# Designing a minibinder for peptide deformylase

The target is peptide deformylase from a Planctomycetota bacterium, an enzyme that removes the formyl group from newly made proteins. Its site here comprises an exposed strand edge, neighboring aromatic side chains and several charged residues.

Target sequence: MEIRHYPDPVLRQSTEAVAAFDQALANLAAEMLRTMRAAEGLGLAAPQIGVSRRIAIVASSDKPGQETVLVNPELVAASGWEDQSEEGCLSFPGVYIRIGRFTSVRVRHQDLQGQTREMEAQGILARAVQHELDHLDGRLLVDRMSPVQRLAQRRRLRDLESRFDRRTAAV

Starting binder, 85 residues: MFLVIPAPDGWYAAFQIVDLFEEIVREQGLEPGKTEILLDREEKPVLLTLEEDEDGKPEPSVIALDREQRREKLREAAEEAEAEQ

Computed backbone of the complex, before any changes:
């Protein structure tokens, strides 16, 4: 499955909540998981593979095979703050910036069967969860950049934009 | 201190306030245990409080409120405003 890169408009769409917990949802989650693992990511949101549905997957870097599928996720609590860690995104290859995030979060979500679950995450996993929730709301790394960060990344951003224009111009 | 701020997305507003947290604490003299900010837009209100971490340093805490919790907080804010008159 192809990962969509900035500035693909699908990345800006607000996602639709999942209402049906059927085989199509299970197939989508399996494709997302395969795509995330192949790219060695710690998270993936459905818009990144062209699907505007409210589903994401997150992984701890030290627990392979223990990824969590987050259907219709929402934050219910957060605490702490940390702004010294760099954050990257599979939709922004080559771009790494420091972004402030809560250090601890609690997320209410559904599983693939529609059952309500809660997940608590700290540190890198909390950062990954917040990153994917941004995607589900149509918010991207570029939205979190300061003016100085945006200037520092301007060549890389311009390169991504040019690559997208060439892809959309190809027949 | 208790503030009610209309916010179309309470979590996004909380993120922005906390991102400026050091400046806000310094300029406003905010105290842990005495600071509550309700970021209210009918469907997804959140309550931002200032607490202390294990080292006694101020840190943010944010919780999503349900409808009953929102109503309770708005009632408390109105009572505090009347008591300060």
């Amino acid at each position: 499955m192809e990962i969509r890169h900035y500035p693909d408009p699908v990345l800006r769409q607000s996602t639709e909540a999942v209402a049906a917990f059927d085989q199509a949802l299970a197939n989508l989650a399996a494709e997302m998981l395969r795509t995330m693992r192949a790219a060695e990511g710690l998270g993936l949101a459905a818009p990144q593979i062209g699907v505007s549905r409210r589903i994401a997957i997150v992984a701890s870097s030290d627990k392979p095979g223990q990824e969590t599928v987050l259907v219709n996720p929402e934050l219910v609590a957060a605490s702490g703050w940390e702004d010294q860690s760099e954050e990257g995104c599979l939709s922004f290859p080559g771009v790494y910036i420091r972004i402030g995030r809560f250090t601890s979060v609690r997320v209410r979500h559904q599983d693939l069967q529609g059952q309500t679950r809660e997940m608590e995450a700290q540190g890198i996993l909390a950062r990954a969860v917040q990153h994917e929730l941004d995607h589900l709301d149509g918010r991207l790394l570029v939205d979190r950049m300061s003016p100085v960060q945006r200037l520092a990344q301007r060549r890389r951003l311009r390169d991504l934009e040019s690559r997208f224009d060439r892809r959309t111009a190809a027949v | 201190m208790f503030l009610v701020i209309p916010a179309p997305d309470g979590w996004y507003a909380a993120f922005q306030i906390v991102d400026l947290f050091e400046e806000i604490v310094r300029e406003q003299g905010l105290e842990p245990g005495k600071t509550e900010i309700l970021l209210d837009r009918e469907e997804k209100p959140v309550l931002l409080t200032l607490e202390e971490d294990e080292d006694g340093k101020p840190e943010p805490s944010v919780i999503a409120l349900d409808r009953e919790q929102r109503r309770e907080k708005l009632r408390e804010a109105a009572e505090e405003a009347e008591a300060e008159q």

All structures and binding outcomes here are computed, and none comes from an experiment.

Initially, binder P60, V62 and A64 in strand 4 form backbone hydrogen bonds with target G80, A78 and V76. In binder helix 1, W11 lies against target L75 through A78 and F102, while F15, V18 and D19 meet target W81. Binder D9 and Y12 contact target R139.

## The paired strands and helix 1

Problem: What does A64R do in the binder's strand 4?

Solution: The variant is predicted to bind far more weakly. A64 hydrogen-bonds to the backbone of target V76 and packs against that residue. With arginine, no reliable pose emerges, suggesting that a long, charged side chain fits poorly here. The starting design stays.

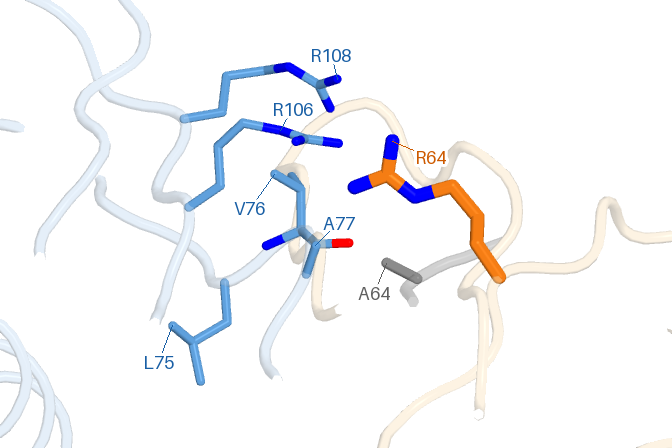
A64R overlaid on the earlier pose near target L75, V76, A77, R106 and R108, with the old side chain gray, the new one orange and target residues blue. Throughout, dashed lines are the polar contacts of just the one model drawn; the text counts only contacts that most of the models share.

Problem: How does F15S in helix 1 fare?

Solution: It ranks far lower and is dropped. The phenylalanine rests against target W81, G100 and R144, whereas the serine variant has no dependable placement. A small polar side chain probably leaves too much of that surface uncovered.

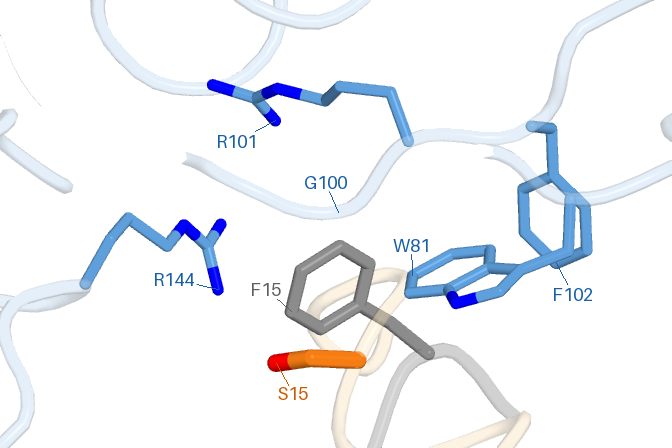
F15S beside target W81, G100, F102 and R144.

Problem: What follows from V62L in strand 4?

Solution: Predicted binding is about the same. Leucine keeps valine's backbone bond to target A78 and its contact with F102, and also packs against A78. There seems to be room for the larger side chain but little reward, so V62 stays.

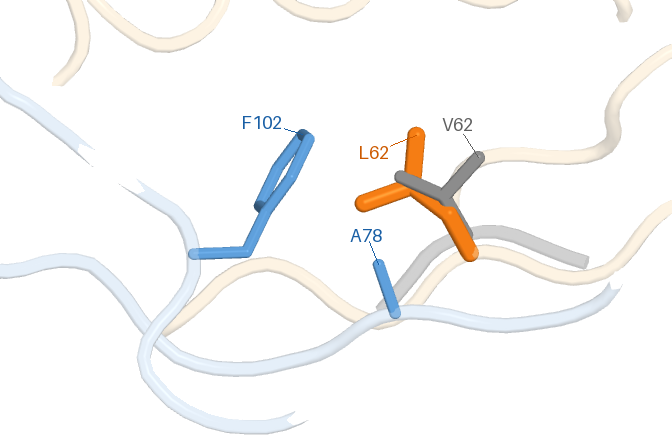
V62L with target A78 and F102.

Problem: What happens with V18Y in helix 1?

Solution: The variant comes out behind in the prediction and is set aside. Tyrosine keeps valine's contacts with target W81 and F102 and adds a backbone hydrogen bond to W81. Binder K44 and I63 gain contacts with target E74 and A77, but binder F15 loses target G100 and binder D19 loses W81. The bulky ring may disturb its neighbors' fit.

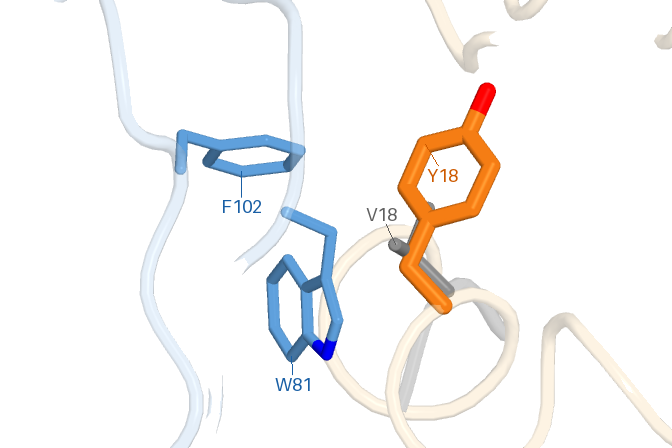
V18Y against target W81 and F102.

## The interface margins and the arginine patch

Problem: What comes of combining A7S in a loop, F21M in helix 1 and I63M in strand 4?

Solution: The variant ranks higher and becomes the best design so far. Binder positions 7 and 21 make no lasting target contact before or after, and position 63 still only grazes target V76 and A77. The contacts do not explain the gain, and no single replacement can be credited.

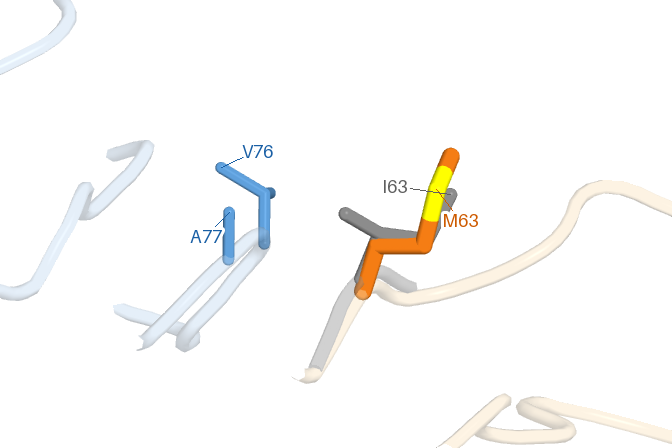
I63M near target V76 and A77.

Problem: How do Y12D and F15L work together in helix 1?

Solution: Predicted binding is stronger, and both are carried forward. Y12 packs against target R139 and R144; aspartate keeps the R139 packing and forms salt bridges with both arginines. L15 retains phenylalanine's contacts with target W81 and R144 but loses G100. Binder E22 now reaches W81, while binder D9 and D19 sit near the like charges of target D137 and D83. Charge pairing plausibly drives the gain, though neither replacement is tested alone.

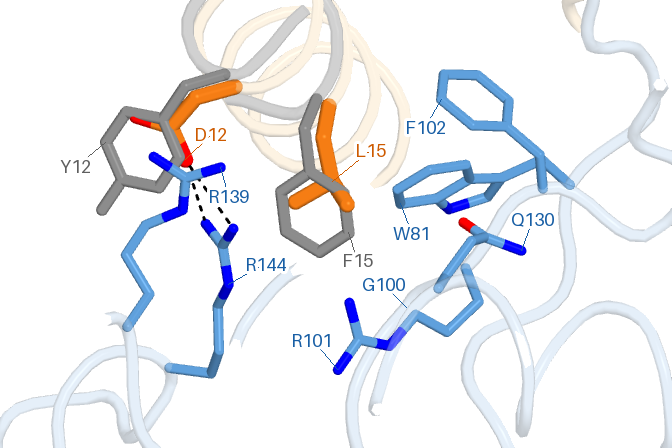
Y12D and F15L among target W81, G100, F102, R139 and R144.

Problem: What is the effect of D9I in the loop with D12Q and E22K in helix 1?

Solution: The variant falls far behind in the prediction, lacks a reliable pose and is discarded. Binder D9 forms a salt bridge with target R139, and D12 with R139 and R144, which neutral side chains cannot do. That loss is a likely cause, but lysine also replaces E22 beside target W81 and D83, so the effects cannot be separated.

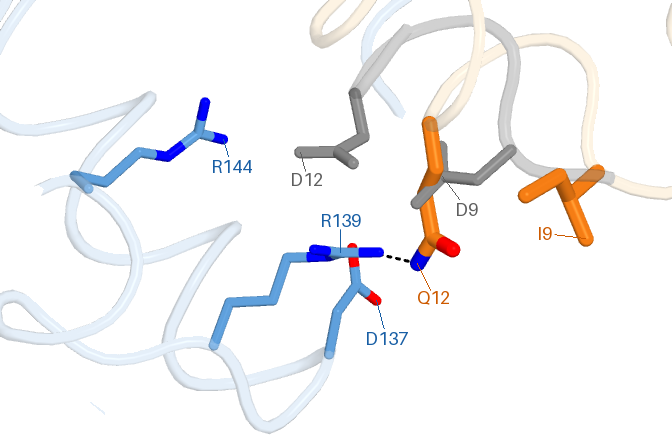
D9I and D12Q near target D137, R139 and R144.

Problem: Does Q16F in helix 1 change the prediction?

Solution: The variant is predicted to bind more weakly, so Q16 stays. Glutamine just brushes target R144, while phenylalanine finds no stable contact. Binder R26 also loses its salt bridge with target D83, hinting at a small adjustment along the helix.

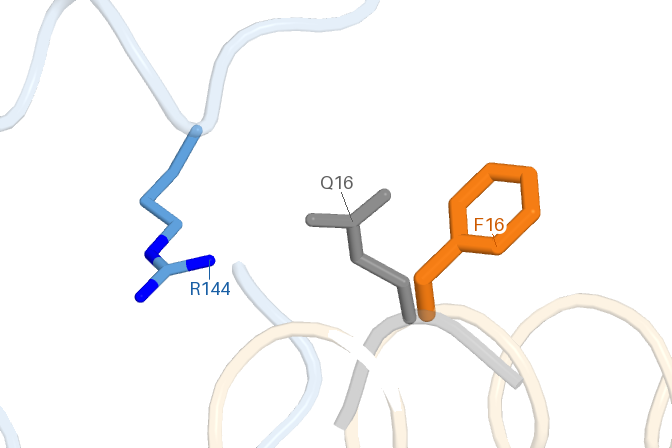
Q16F near target R144.

## Strand 1 and the loop before helix 1

Problem: What does L3R do in the binder's strand 1?

Solution: It ranks far lower and is not kept. Neither side chain holds a target contact, yet the pose shifts. Arginine may upset the binder's own packing, though the contacts do not establish this.

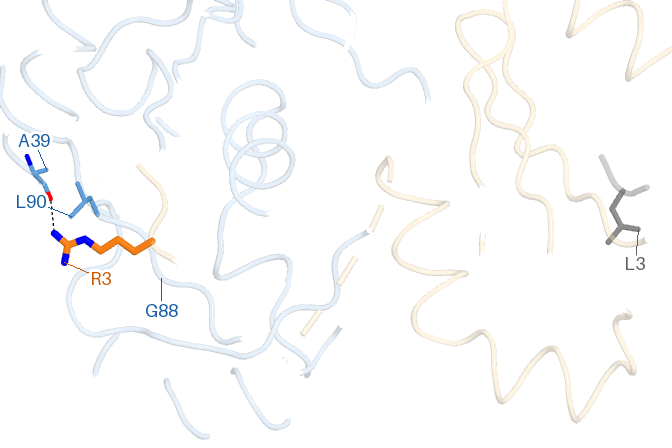
L3R, with the old binder overlaid on the new pose, near target A39, G88 and L90.

Problem: How does D9F in the loop fare with Q16N in helix 1?

Solution: Predicted binding is far weaker, with no trustworthy pose, and both are dropped. Phenylalanine removes the charge that sits near target D137 and pairs with R139, while asparagine shortens a side chain that only skims target R144. Losing the salt bridge seems the likelier cause, but this is not isolated.

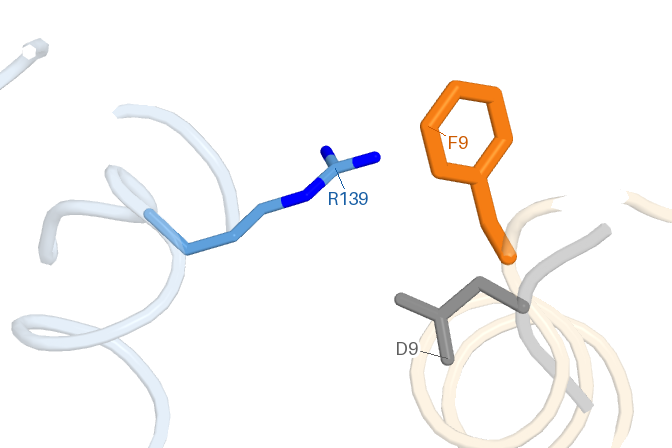
D9F beside target R139.

## The charged and aromatic contacts

Problem: What results from D12F and V18T in helix 1?

Solution: The variant ranks far lower, has no dependable pose and is set aside. F12 cannot reproduce aspartate's salt bridges to target R139 and R144, and T18 introduces a hydroxyl where valine meets target W81 and F102. Either could contribute.

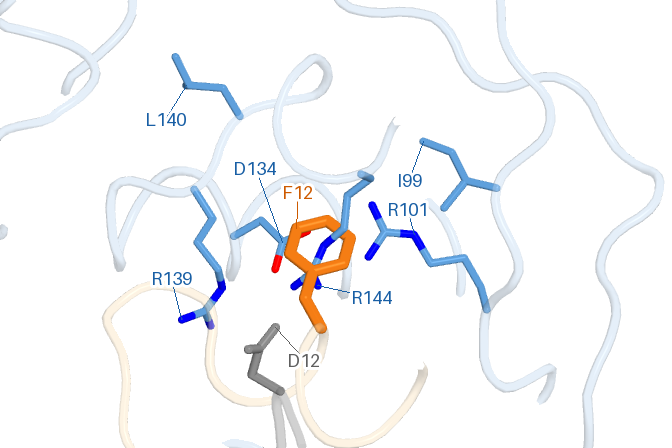
D12F overlaid on the earlier pose near target R101, D134, R139 and R144.

Problem: What about D12R and L20A in helix 1, with E36L in strand 2?

Solution: The variant comes out behind in the prediction and is not adopted. R12 still touches target R139, but like charges replace the salt bridges, probably causing repulsion. Binder positions 20 and 36 have no persistent target contact either way. Binder E22 loses target W81, while binder D9 and D19 no longer sit near target aspartates.

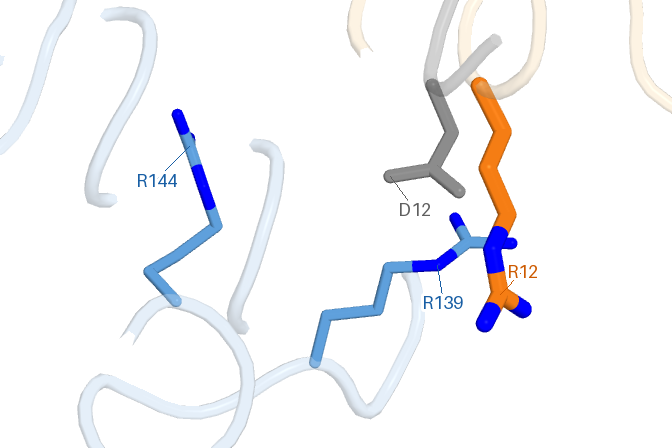
D12R with target R139 and R144.

Problem: How does L15K in helix 1 combine with P60E and V62I in strand 4?

Solution: The variant is predicted to bind far more weakly, without a reliable pose, and is discarded. Lysine brings positive charge where leucine meets target W81 and R144. Glutamate replaces a proline nestled against target G80, W81 and F102, and isoleucine enlarges the side chain facing F102. Charges on this largely nonpolar surface may be costly, though no replacement is isolated.

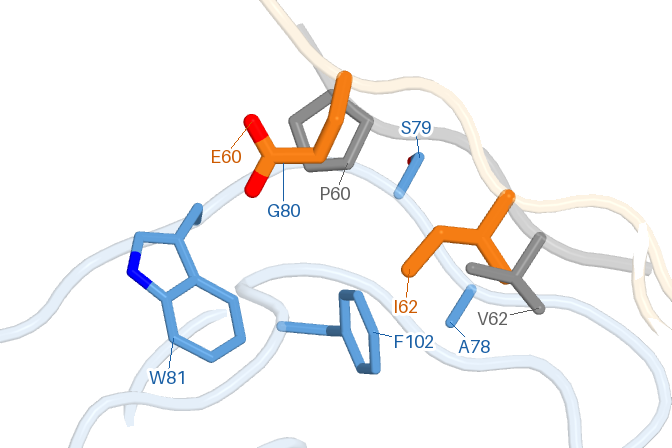
P60E and V62I overlaid on the earlier pose beside target A78, G80, W81 and F102.

Problem: What does E22Q do in helix 1?

Solution: It ranks higher and becomes the best design so far. Glutamine keeps glutamate's packing against target W81 without placing a negative charge near target D83. Relief of that repulsion probably outweighs the lost contact between binder V18 and target F102.

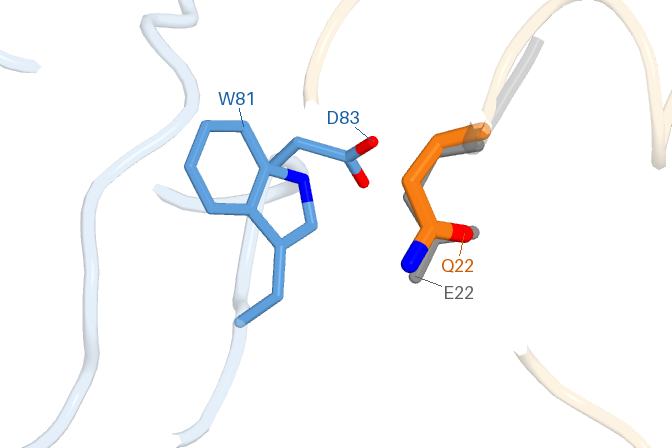
E22Q beside target W81 and D83.

Problem: What follows from D12Y and D19S in helix 1, with M63E in strand 4?

Solution: Predicted binding is far weaker, and none is kept. Y12 packs against target R139 and R144 without aspartate's salt bridges. S19 keeps the contact with target W81 and removes a like charge near D83, while E63, like methionine, only grazes target V76 and A77. Binder L15 and V18 regain target R144 and F102, respectively. The missing salt bridges probably matter, but earlier designs tolerate Y12, so the other replacements may contribute.

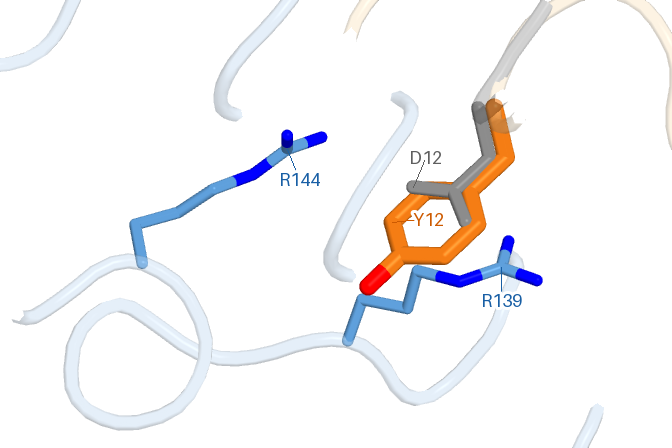
D12Y against target R139 and R144.

## The whole interface

The best design overall carries A7S, Y12D, F15L, F21M, E22Q and I63M. It ranks far higher than the start, with a confidently predicted interface.

Final sequence: MFLVIPSPDGWDAALQIVDLMQEIVREQGLEPGKTEILLDREEKPVLLTLEEDEDGKPEPSVMALDREQRREKLREAAEEAEAEQ

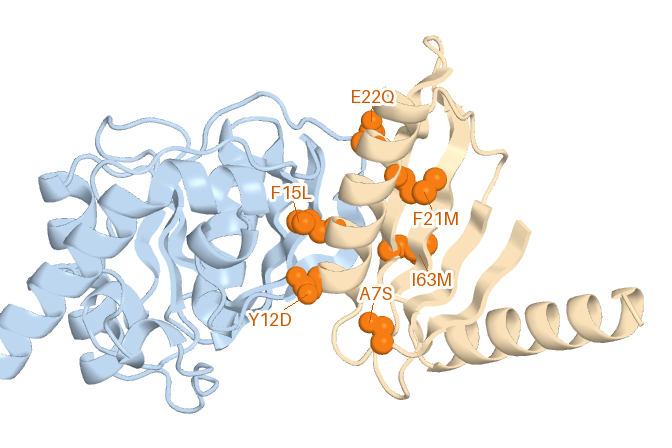
The final complex, with the target pale blue, the binder pale orange and side chains that differ from the start shown as orange spheres.

The predictions favor a binder strand paired with target V76, A78 and G80, with proline at binder position 60, valine or leucine at 62 and a small residue at 64. Binder W11, never varied, covers target L75 through A78 and hydrogen-bonds to the L75 backbone. Target W81 appears to suit a sizeable hydrophobic residue at binder position 15, compact valine at 18 and neutral glutamine at 22.

The favored designs also place aspartates at binder positions 9 and 12 against the target's R139 and R144 patch, while binder R26 and K44 pair with target D83 and E74. The predictions argue against arginine at binder positions 3 and 64, serine at 15, aromatic rings at 16 and 18, and negative charge at 22. Evidence from combined replacements also discourages giving up either aspartate or adding charge at binder positions 15 and 60.